# Side-chain changes in a nanobody against FlgN

The nanobody covered a helical surface of FlgN from Opitutaceae, where leucines, alanines and an isoleucine lay among charged side chains. The structures and binding outcomes here were all computed, and none was checked by experiment.

Target sequence: MNNTATACEELLAALREELAGYGGVLALFDEQQTHLWNRDAARVAATAVAIDEMMQTVSRQRSVREAWVAGFARARQRPATSTLLDLLPLFPEDTQILLRALVTEISRLLRRVRRRARQNHQLLTRVCQLHHELLALVRPDSRADSTYSADGRLPAPAGSTLRIAG

Starting nanobody: QVQLVESGGGLVQAGGSLRLSCAASGFTFKPILMAWYRQAPGKEREWVAAIEVADGETKYADSVKGRFTISRDNAKNTVYLQMNSLKPEDTAVYYCYVLSLNHYWGQGTQVTVSA

A model of the two together, with the target as the first chain:
């Protein structure tokens, strides 16, 4: 679709979806904090999975939006590596205002997500370390199936919710 | 539920002033930007003014610069449009717009400027 008005609406909707995704992740971190406070390991693990799934969804949404921006840039004879902020002057003035507001808020939420992920990773690491220490006291040589590890082994970044933020 | 309640429209003579208000409530996620749009009979809706919630930055359409002022009251989550030096071409339905996780439109308030 070459209609500038339609393109603007698609981009704004994509950014609002991305923003909603980060808001959802922050809500899940709040829920997880409650479960950590209540020492509910099962619910901590369940919310960690939910956080990971939502982060993967937002990552896919971001990739689609970045591909859209690259296509928009190419159609206007701009480098495909152009950021949305670089392209702002190409949009109607009211759209520029909406785009800037959304990008600014997405950046704020992303910083909060990264901070919360680091904090929860530290708490989960400590809980796993204490659990490991308890198992070592009962059976020091039988530590083969640790649920959470503080030994520095991390899964691939795409699969981890809390460890990805580090 | 999100509600936008607009008020302040009416009939005014050219050169006069009106102040529009839009009280916004029911947001789970705080508004990011608040704005006014207008639509004259037989024309497409057009943007008039916007204010960013985080830093208070304002922007105006060229047709209203110097005559209209957008402002907001953080405590009441209310946005205002002070319209001075009104002209007959300002006659339109004025819509409040709020950008949050979704975008929201008010029902509109009629402004009529007589010659």
């Amino acid at each position: 679709m070459n209609n500038t008005a339609t393109a603007c609406e698609e981009l704004l909707a994509a950014l609002r979806e991305e923003l909603a995704g980060y808001g959802g992740v922050l809500a899940l971190f709040d829920e997880q904090q409650t479960h950590l406070w209540n020492r509910d390991a099962a619910r901590v693990a369940a919310t960690a999975v939910a956080i990971d799934e939502m982060m993967q969804t937002v990552s896919r949404q971001r990739s689609v939006r970045e591909a859209w921006v690259a296509g928009f840039a190419r159609a206007r004879q701009r480098p495909a590596t152009s950021t949305l902020l670089d392209l702002l002057p190409l949009f109607p003035e009211d759209t520029q205002i909406l785009l800037r507001a959304l990008v600014t808020e997405i950046s704020r939420l992303l910083r909060r997500v990264r901070r919360r992920a680091r904090q929860n990773h530290q708490l989960l690491t400590r809980v796993c370390q204490l659990h490991h220490e308890l198992l070592a006291l009962v059976r020091p040589d039988s530590r083969a199936d640790s649920t959470y590890s503080a030994d520095g082994r991390l899964p691939a970044p795409a699969g981890s919710t809390l460890r990805i933020a580090g | 539920q999100v509600q936008l309640v607009e008020s302040g429209g009416g009939l005014v003579q050219a050169g006069g002033s009106l102040r529009l208000s839009c009280a916004a409530s029911g947001f789970t996620f705080k508004p990011i930007l608040m704005a006014w749009y207008r639509q004259a009979p037989g024309k497409e809706r057009e943007w008039v003014a916007a204010i960013e919630v985080a830093d208070g930055e304002t922007k105006y359409a060229d047709s209203v610069k110097g005559r209209f002022t957008i402002s907001r009251d953080n405590a009441k989550n209310t946005v205002y449009l002070q319209m001075n030096s009104l002209k007959p071409e300002d006659t339109a339905v004025y819509y409040c717009y709020v950008l949050s996780l979704n975008h929201y439109w008010g029902q509109g308030t009629q402004v009529t400027v007589s010659a």

Numbering runs sequentially along each chain, without an antibody scheme. FlgN residues are marked "target", and all others are the nanobody's. Each step was made on, and compared with, the best design so far, called the parent.

## Step 1: Asparagine in place of Tyr97

With asparagine in place of Tyr97 in CDR3, predicted binding was much weaker. The tyrosine had rested against target Leu98, and the variant could not be placed reliably. A short, polar amide was probably a poor substitute for a ring covering a leucine.

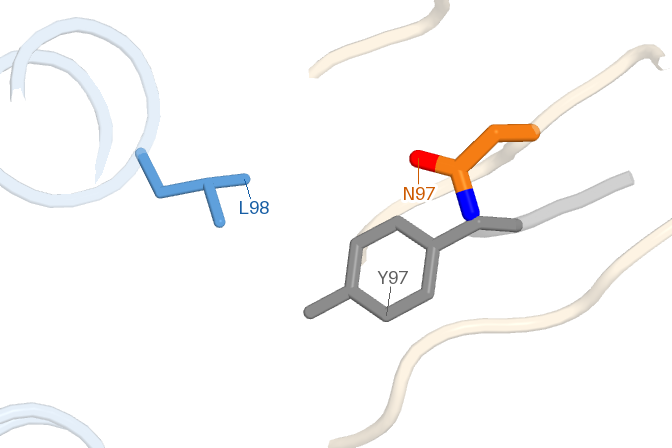
Asparagine in place of Tyr97 near target Leu98, with the old side chain gray, the new one orange and target residues blue. Only one of the repeated predictions is pictured each time, with dashes for its possible hydrogen bonds; a bond that most other predictions lack is treated as absent in the text.

## Step 2: Phenylalanine in place of Leu33, arginine in place of Tyr97

Phenylalanine at CDR1 position 33, together with arginine at 97, was predicted to diminish binding. Phe33 kept leucine's contacts with target Ile97 and Leu98 but lost target Ala101, while Arg97 only grazed target Asp94 and Leu98. A new hydrogen bond from Glu52 to target Thr104, and packing of Leu99 against target Leu98, did not compensate. Either change could have been responsible.

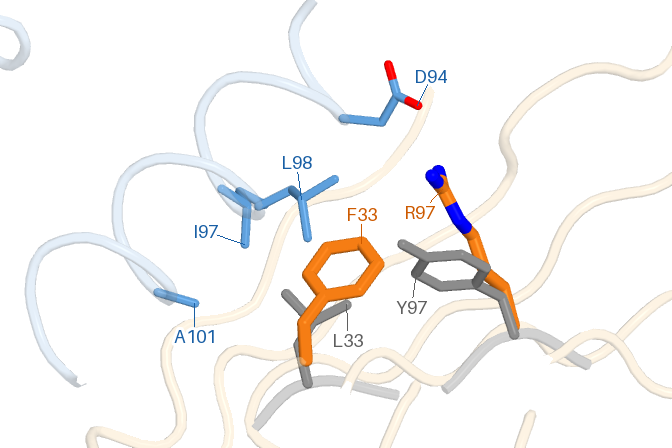
Phenylalanine in place of Leu33 and arginine in place of Tyr97, with target Asp94, Ile97, Leu98 and Ala101.

## Step 3: Serine in place of Asn102

Serine in place of Asn102 in CDR3 left predicted binding about the same. Both small polar residues merely brushed target Arg16, suggesting little depended on them. Phe29 lost its contact with target Glu105 at no evident cost, and the parent stayed.

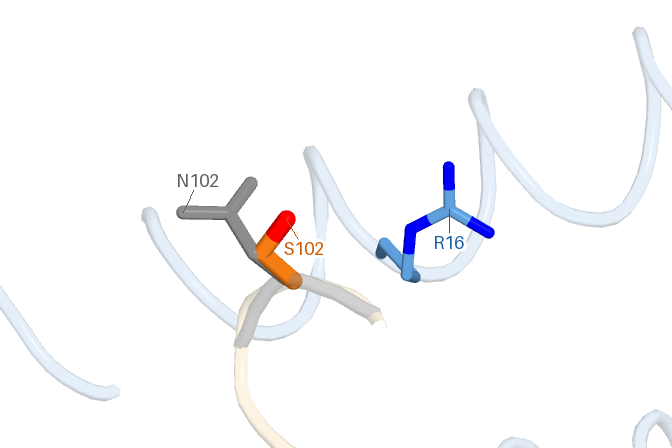
Serine in place of Asn102, with target Arg16.

## Step 4: Aspartate in place of Ser100, glutamate in place of Leu101

By the model, aspartate at 100 and glutamate at 101 in CDR3 made the nanobody far less likely to bind. Leu101 had covered target Leu19 and Ala20, while Ser100 had skimmed target Arg16 and Leu19. No dependable complex emerged. Placing carboxylates beside nonpolar surface may have cost more than the nearby arginine could repay, though neither change was tested alone.

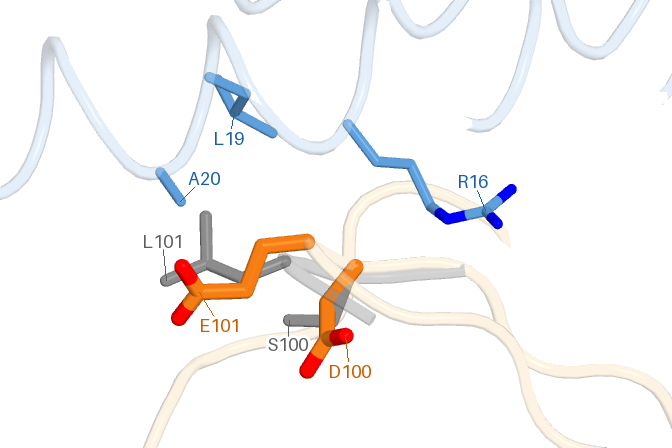
Aspartate in place of Ser100 and glutamate in place of Leu101, with target Arg16, Leu19 and Ala20.

## Step 5: Tyrosine in place of His103

Expected affinity was essentially unchanged with tyrosine in place of His103 in CDR3. Either ring lay against target Arg16, as flat side chains often do with arginine. A salt bridge appeared between Lys30 and target Glu105 without a clear benefit, and the change was not kept.

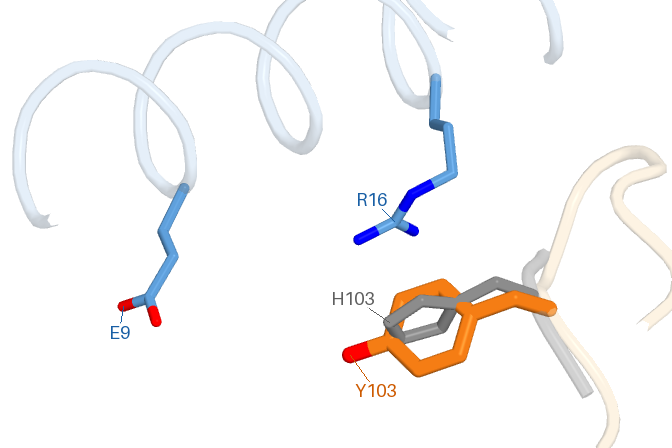
Tyrosine in place of His103, with target Glu9 and Arg16.

## Step 6: Tryptophan in place of Ser100

The variant with tryptophan in place of Ser100 was predicted to bind far worse. Serine had lightly touched target Arg16 and Leu19, and the indole only grazed the latter. Meanwhile, Phe29 lost its packing against target Glu105 and Leu109, so the bulk may have disturbed the neighboring loop.

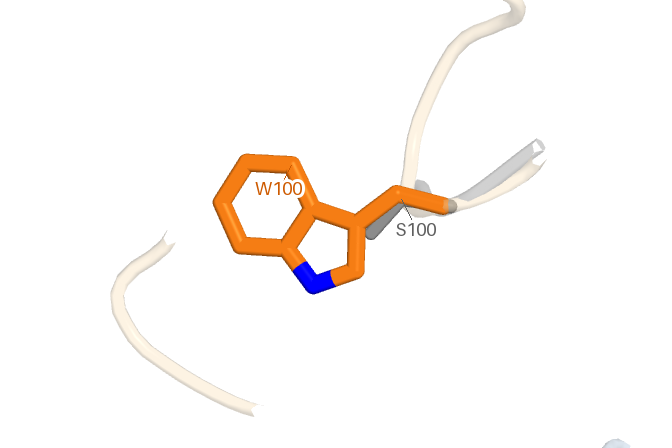
Tryptophan in place of Ser100, with no target residue near enough to be drawn.

## Step 7: Tryptophan in place of Leu33

Tryptophan in place of Leu33 was expected to reduce affinity sharply. Leucine had sat against target Ile97, Leu98 and Ala101, and the model found no convincing arrangement for the variant. There was probably too little room for an indole against that helix.

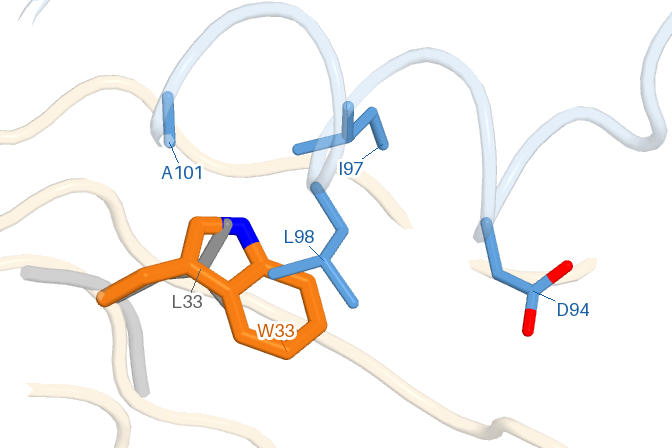
Tryptophan in place of Leu33, with target Asp94, Ile97, Leu98 and Ala101.

## Step 8: Tyrosine in place of Phe29, isoleucine in place of Glu52

Tyrosine at 29 in CDR1 and isoleucine at 52 in CDR2 were together predicted to boost binding, and this design became the parent. Phe29 had packed against target Leu19, Glu105 and Leu109. Tyrosine retained only the glutamate contact but added a hydrogen bond to it. Glu52 had hardly reached target Arg100, whereas isoleucine settled onto target Ile97 and Ala101.

Elsewhere, Lys30 formed a salt bridge with target Glu105, Tyr37 packed against target Asp94, and Leu99 met target Leu98. Both the hydrogen bond and the added nonpolar cover plausibly helped, but their shares could not be separated.

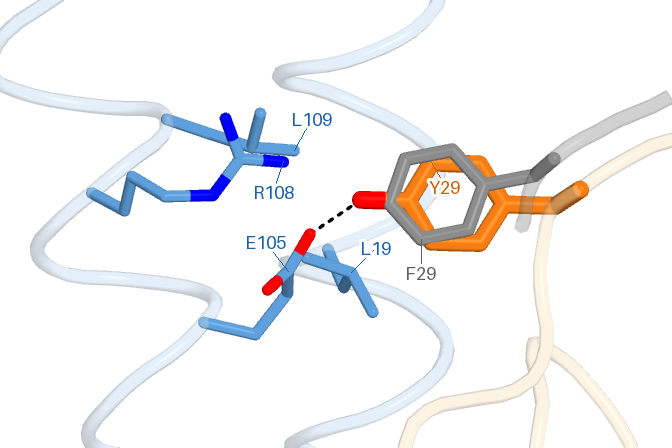
Tyrosine in place of Phe29, with target Leu19, Glu105, Arg108 and Leu109.

## Step 9: Arginine in place of Tyr29, lysine in place of Leu33

Predicted binding became much weaker with arginine at 29 and lysine at 33. Tyr29 had hydrogen-bonded to target Glu105, and Leu33 had faced target Ile97, Leu98 and Ala101. The variant had no trustworthy placement. Burying lysine against that nonpolar patch was a likely cost, although the arginine may also have contributed.

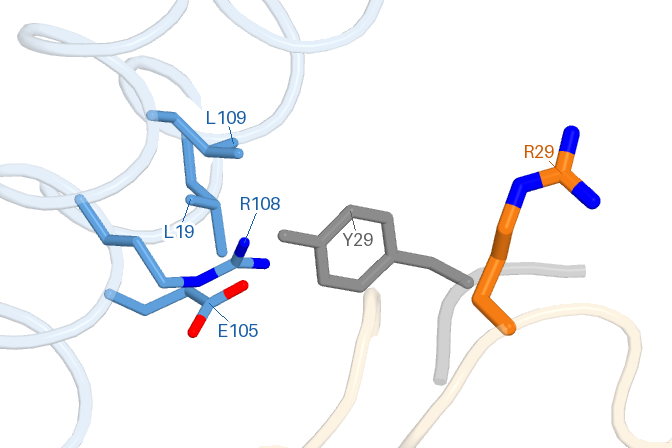
Arginine in place of Tyr29, overlaid on the parent's pose, with target Leu19, Glu105, Arg108 and Leu109.

## Step 10: Aspartate in place of Leu33

Aspartate in place of Leu33 left the nanobody far less likely to bind, by the model. Leucine's packing against target Ile97, Leu98 and Ala101 gave way to an uncertain complex. A carboxylate there would presumably have shed its water without finding a polar partner.

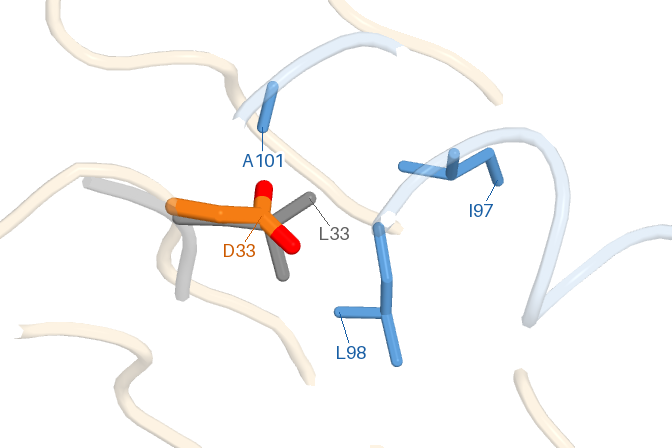
Aspartate in place of Leu33, with target Ile97, Leu98 and Ala101.

## Step 11: Aspartate in place of Tyr29

With aspartate in place of Tyr29, the design was predicted to bind worse. The hydrogen bond and packing with target Glu105 disappeared, and aspartate made no lasting contact, perhaps being too short and repelled by the glutamate. Ile32 reached target Leu19, but Lys30 lost its salt bridge and Ala50 left target Ile97.

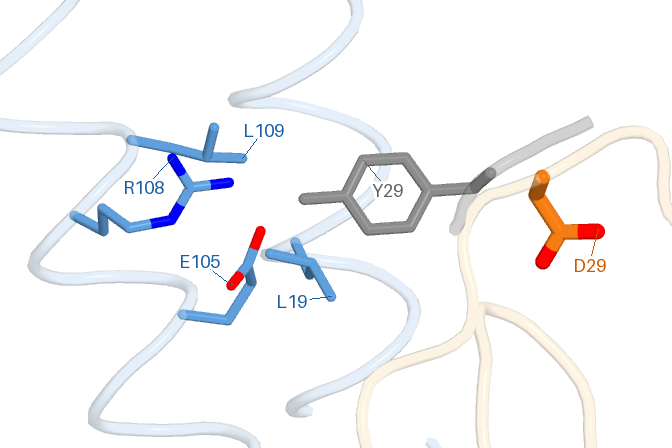
Aspartate in place of Tyr29, with target Leu19, Glu105, Arg108 and Leu109.

## Step 12: Alanine in place of Leu33

Alanine in place of Leu33 was expected to enhance affinity and was carried forward. Where leucine had pressed against target Ile97, Leu98 and Ala101, alanine only brushed the last two, so the contacts did not explain the gain. A small, uncharged residue may have relieved crowding, which would fit the poorer predictions for variants with large or charged residues here.

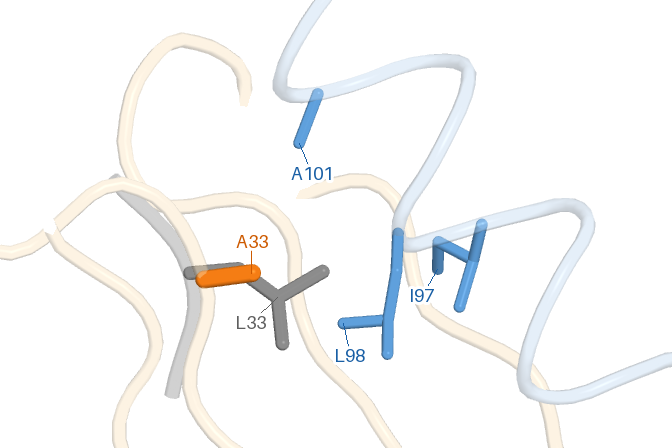
Alanine in place of Leu33, with target Ile97, Leu98 and Ala101.

## Step 13: Prolines in place of Tyr29 and Ile52

Prolines at 29 and 52 weakened predicted binding. In this parent, Tyr29 lay against target Leu19, Glu105 and Leu109 and hydrogen-bonded to the glutamate; Pro29 held no stable contact. Ile52 had covered target Ile97 and Ala101, but Pro52 scarcely reached the former. The Lys30 salt bridge also went. Lost packing or altered loop backbones could have accounted for the result.

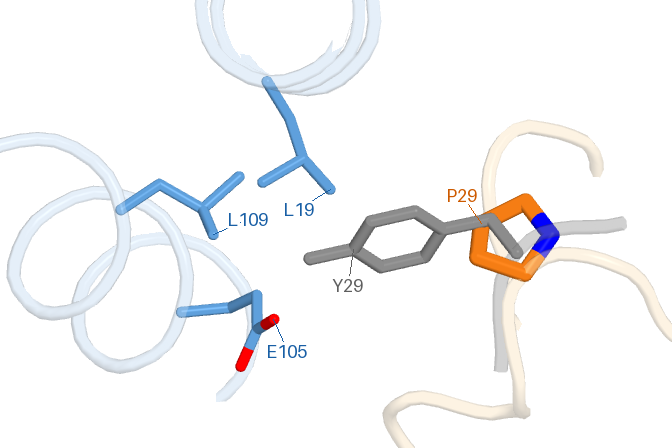
Proline in place of Tyr29, with target Leu19, Glu105 and Leu109.

## Step 14: Tryptophans in place of Leu99 and Leu101

Tryptophans at CDR3 positions 99 and 101 were predicted to diminish binding greatly. Leu99 had nestled against target Arg16, Leu98 and Leu102. Leu101 had covered target Leu19 and Ala20, with a backbone hydrogen bond to target Arg16. The variant could not be positioned with confidence, suggesting that at least one indole was too large despite its nonpolar character.

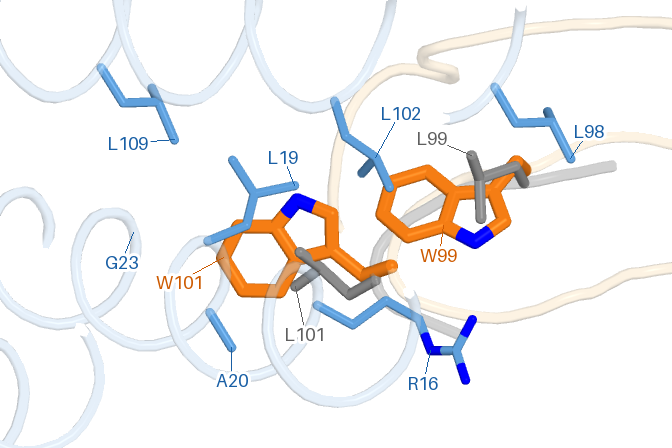
Tryptophans in place of Leu99 and Leu101, with target residues including Arg16, Leu19, Ala20, Leu98 and Leu102.

## Step 15: Serine in place of Ala54

Serine in place of Ala54 in CDR2 made little difference to predicted binding and was not kept. A glancing contact with target Arg108 was exchanged for one with target Thr104, consistent with a position on the rim.

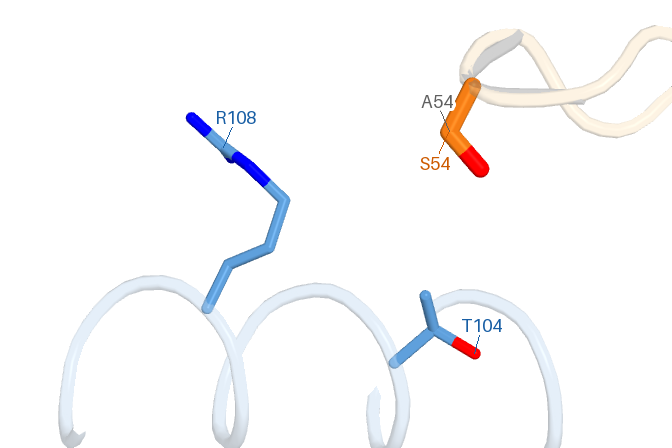
Serine in place of Ala54, with target Thr104 and Arg108.

## The resulting design

The best design came from step 12 and carried tyrosine in place of Phe29, alanine in place of Leu33 and isoleucine in place of Glu52. It was predicted to bind far better than the starting nanobody, with a confidently modelled interface.

Final sequence: QVQLVESGGGLVQAGGSLRLSCAASGFTYKPIAMAWYRQAPGKEREWVAAIIVADGETKYADSVKGRFTISRDNAKNTVYLQMNSLKPEDTAVYYCYVLSLNHYWGQGTQVTVSA

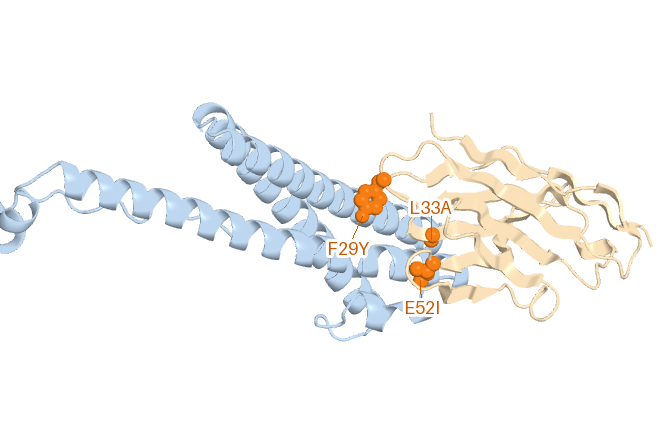
The whole final complex, with the target pale blue, the nanobody pale orange and the changed side chains as orange spheres.

## What this target wanted from a binder

The predictions favored well-fitted nonpolar cover: Ile52 on target Ile97 and Ala101, Tyr97 and Leu99 on target Leu98, and Leu101 on target Leu19 and Ala20. Position 33 did best with little alanine. Target Glu105 was met by a hydrogen-bonding ring at 29 and a positive charge at 30. Ile32, Ala50 and framework Tyr37 and Trp47 added packing, and Glu57 paired with target Arg100, though neither these nor Lys30 were varied.

The predictions disfavored bulk or charge at 33, aspartate at 29, asparagine at 97 and tryptophan at 100. They also went against paired acids at 100 and 101, tryptophans at 99 and 101, and prolines at 29 and 52. Modest changes at 54, 102 and 103 were tolerated but brought no predicted gain.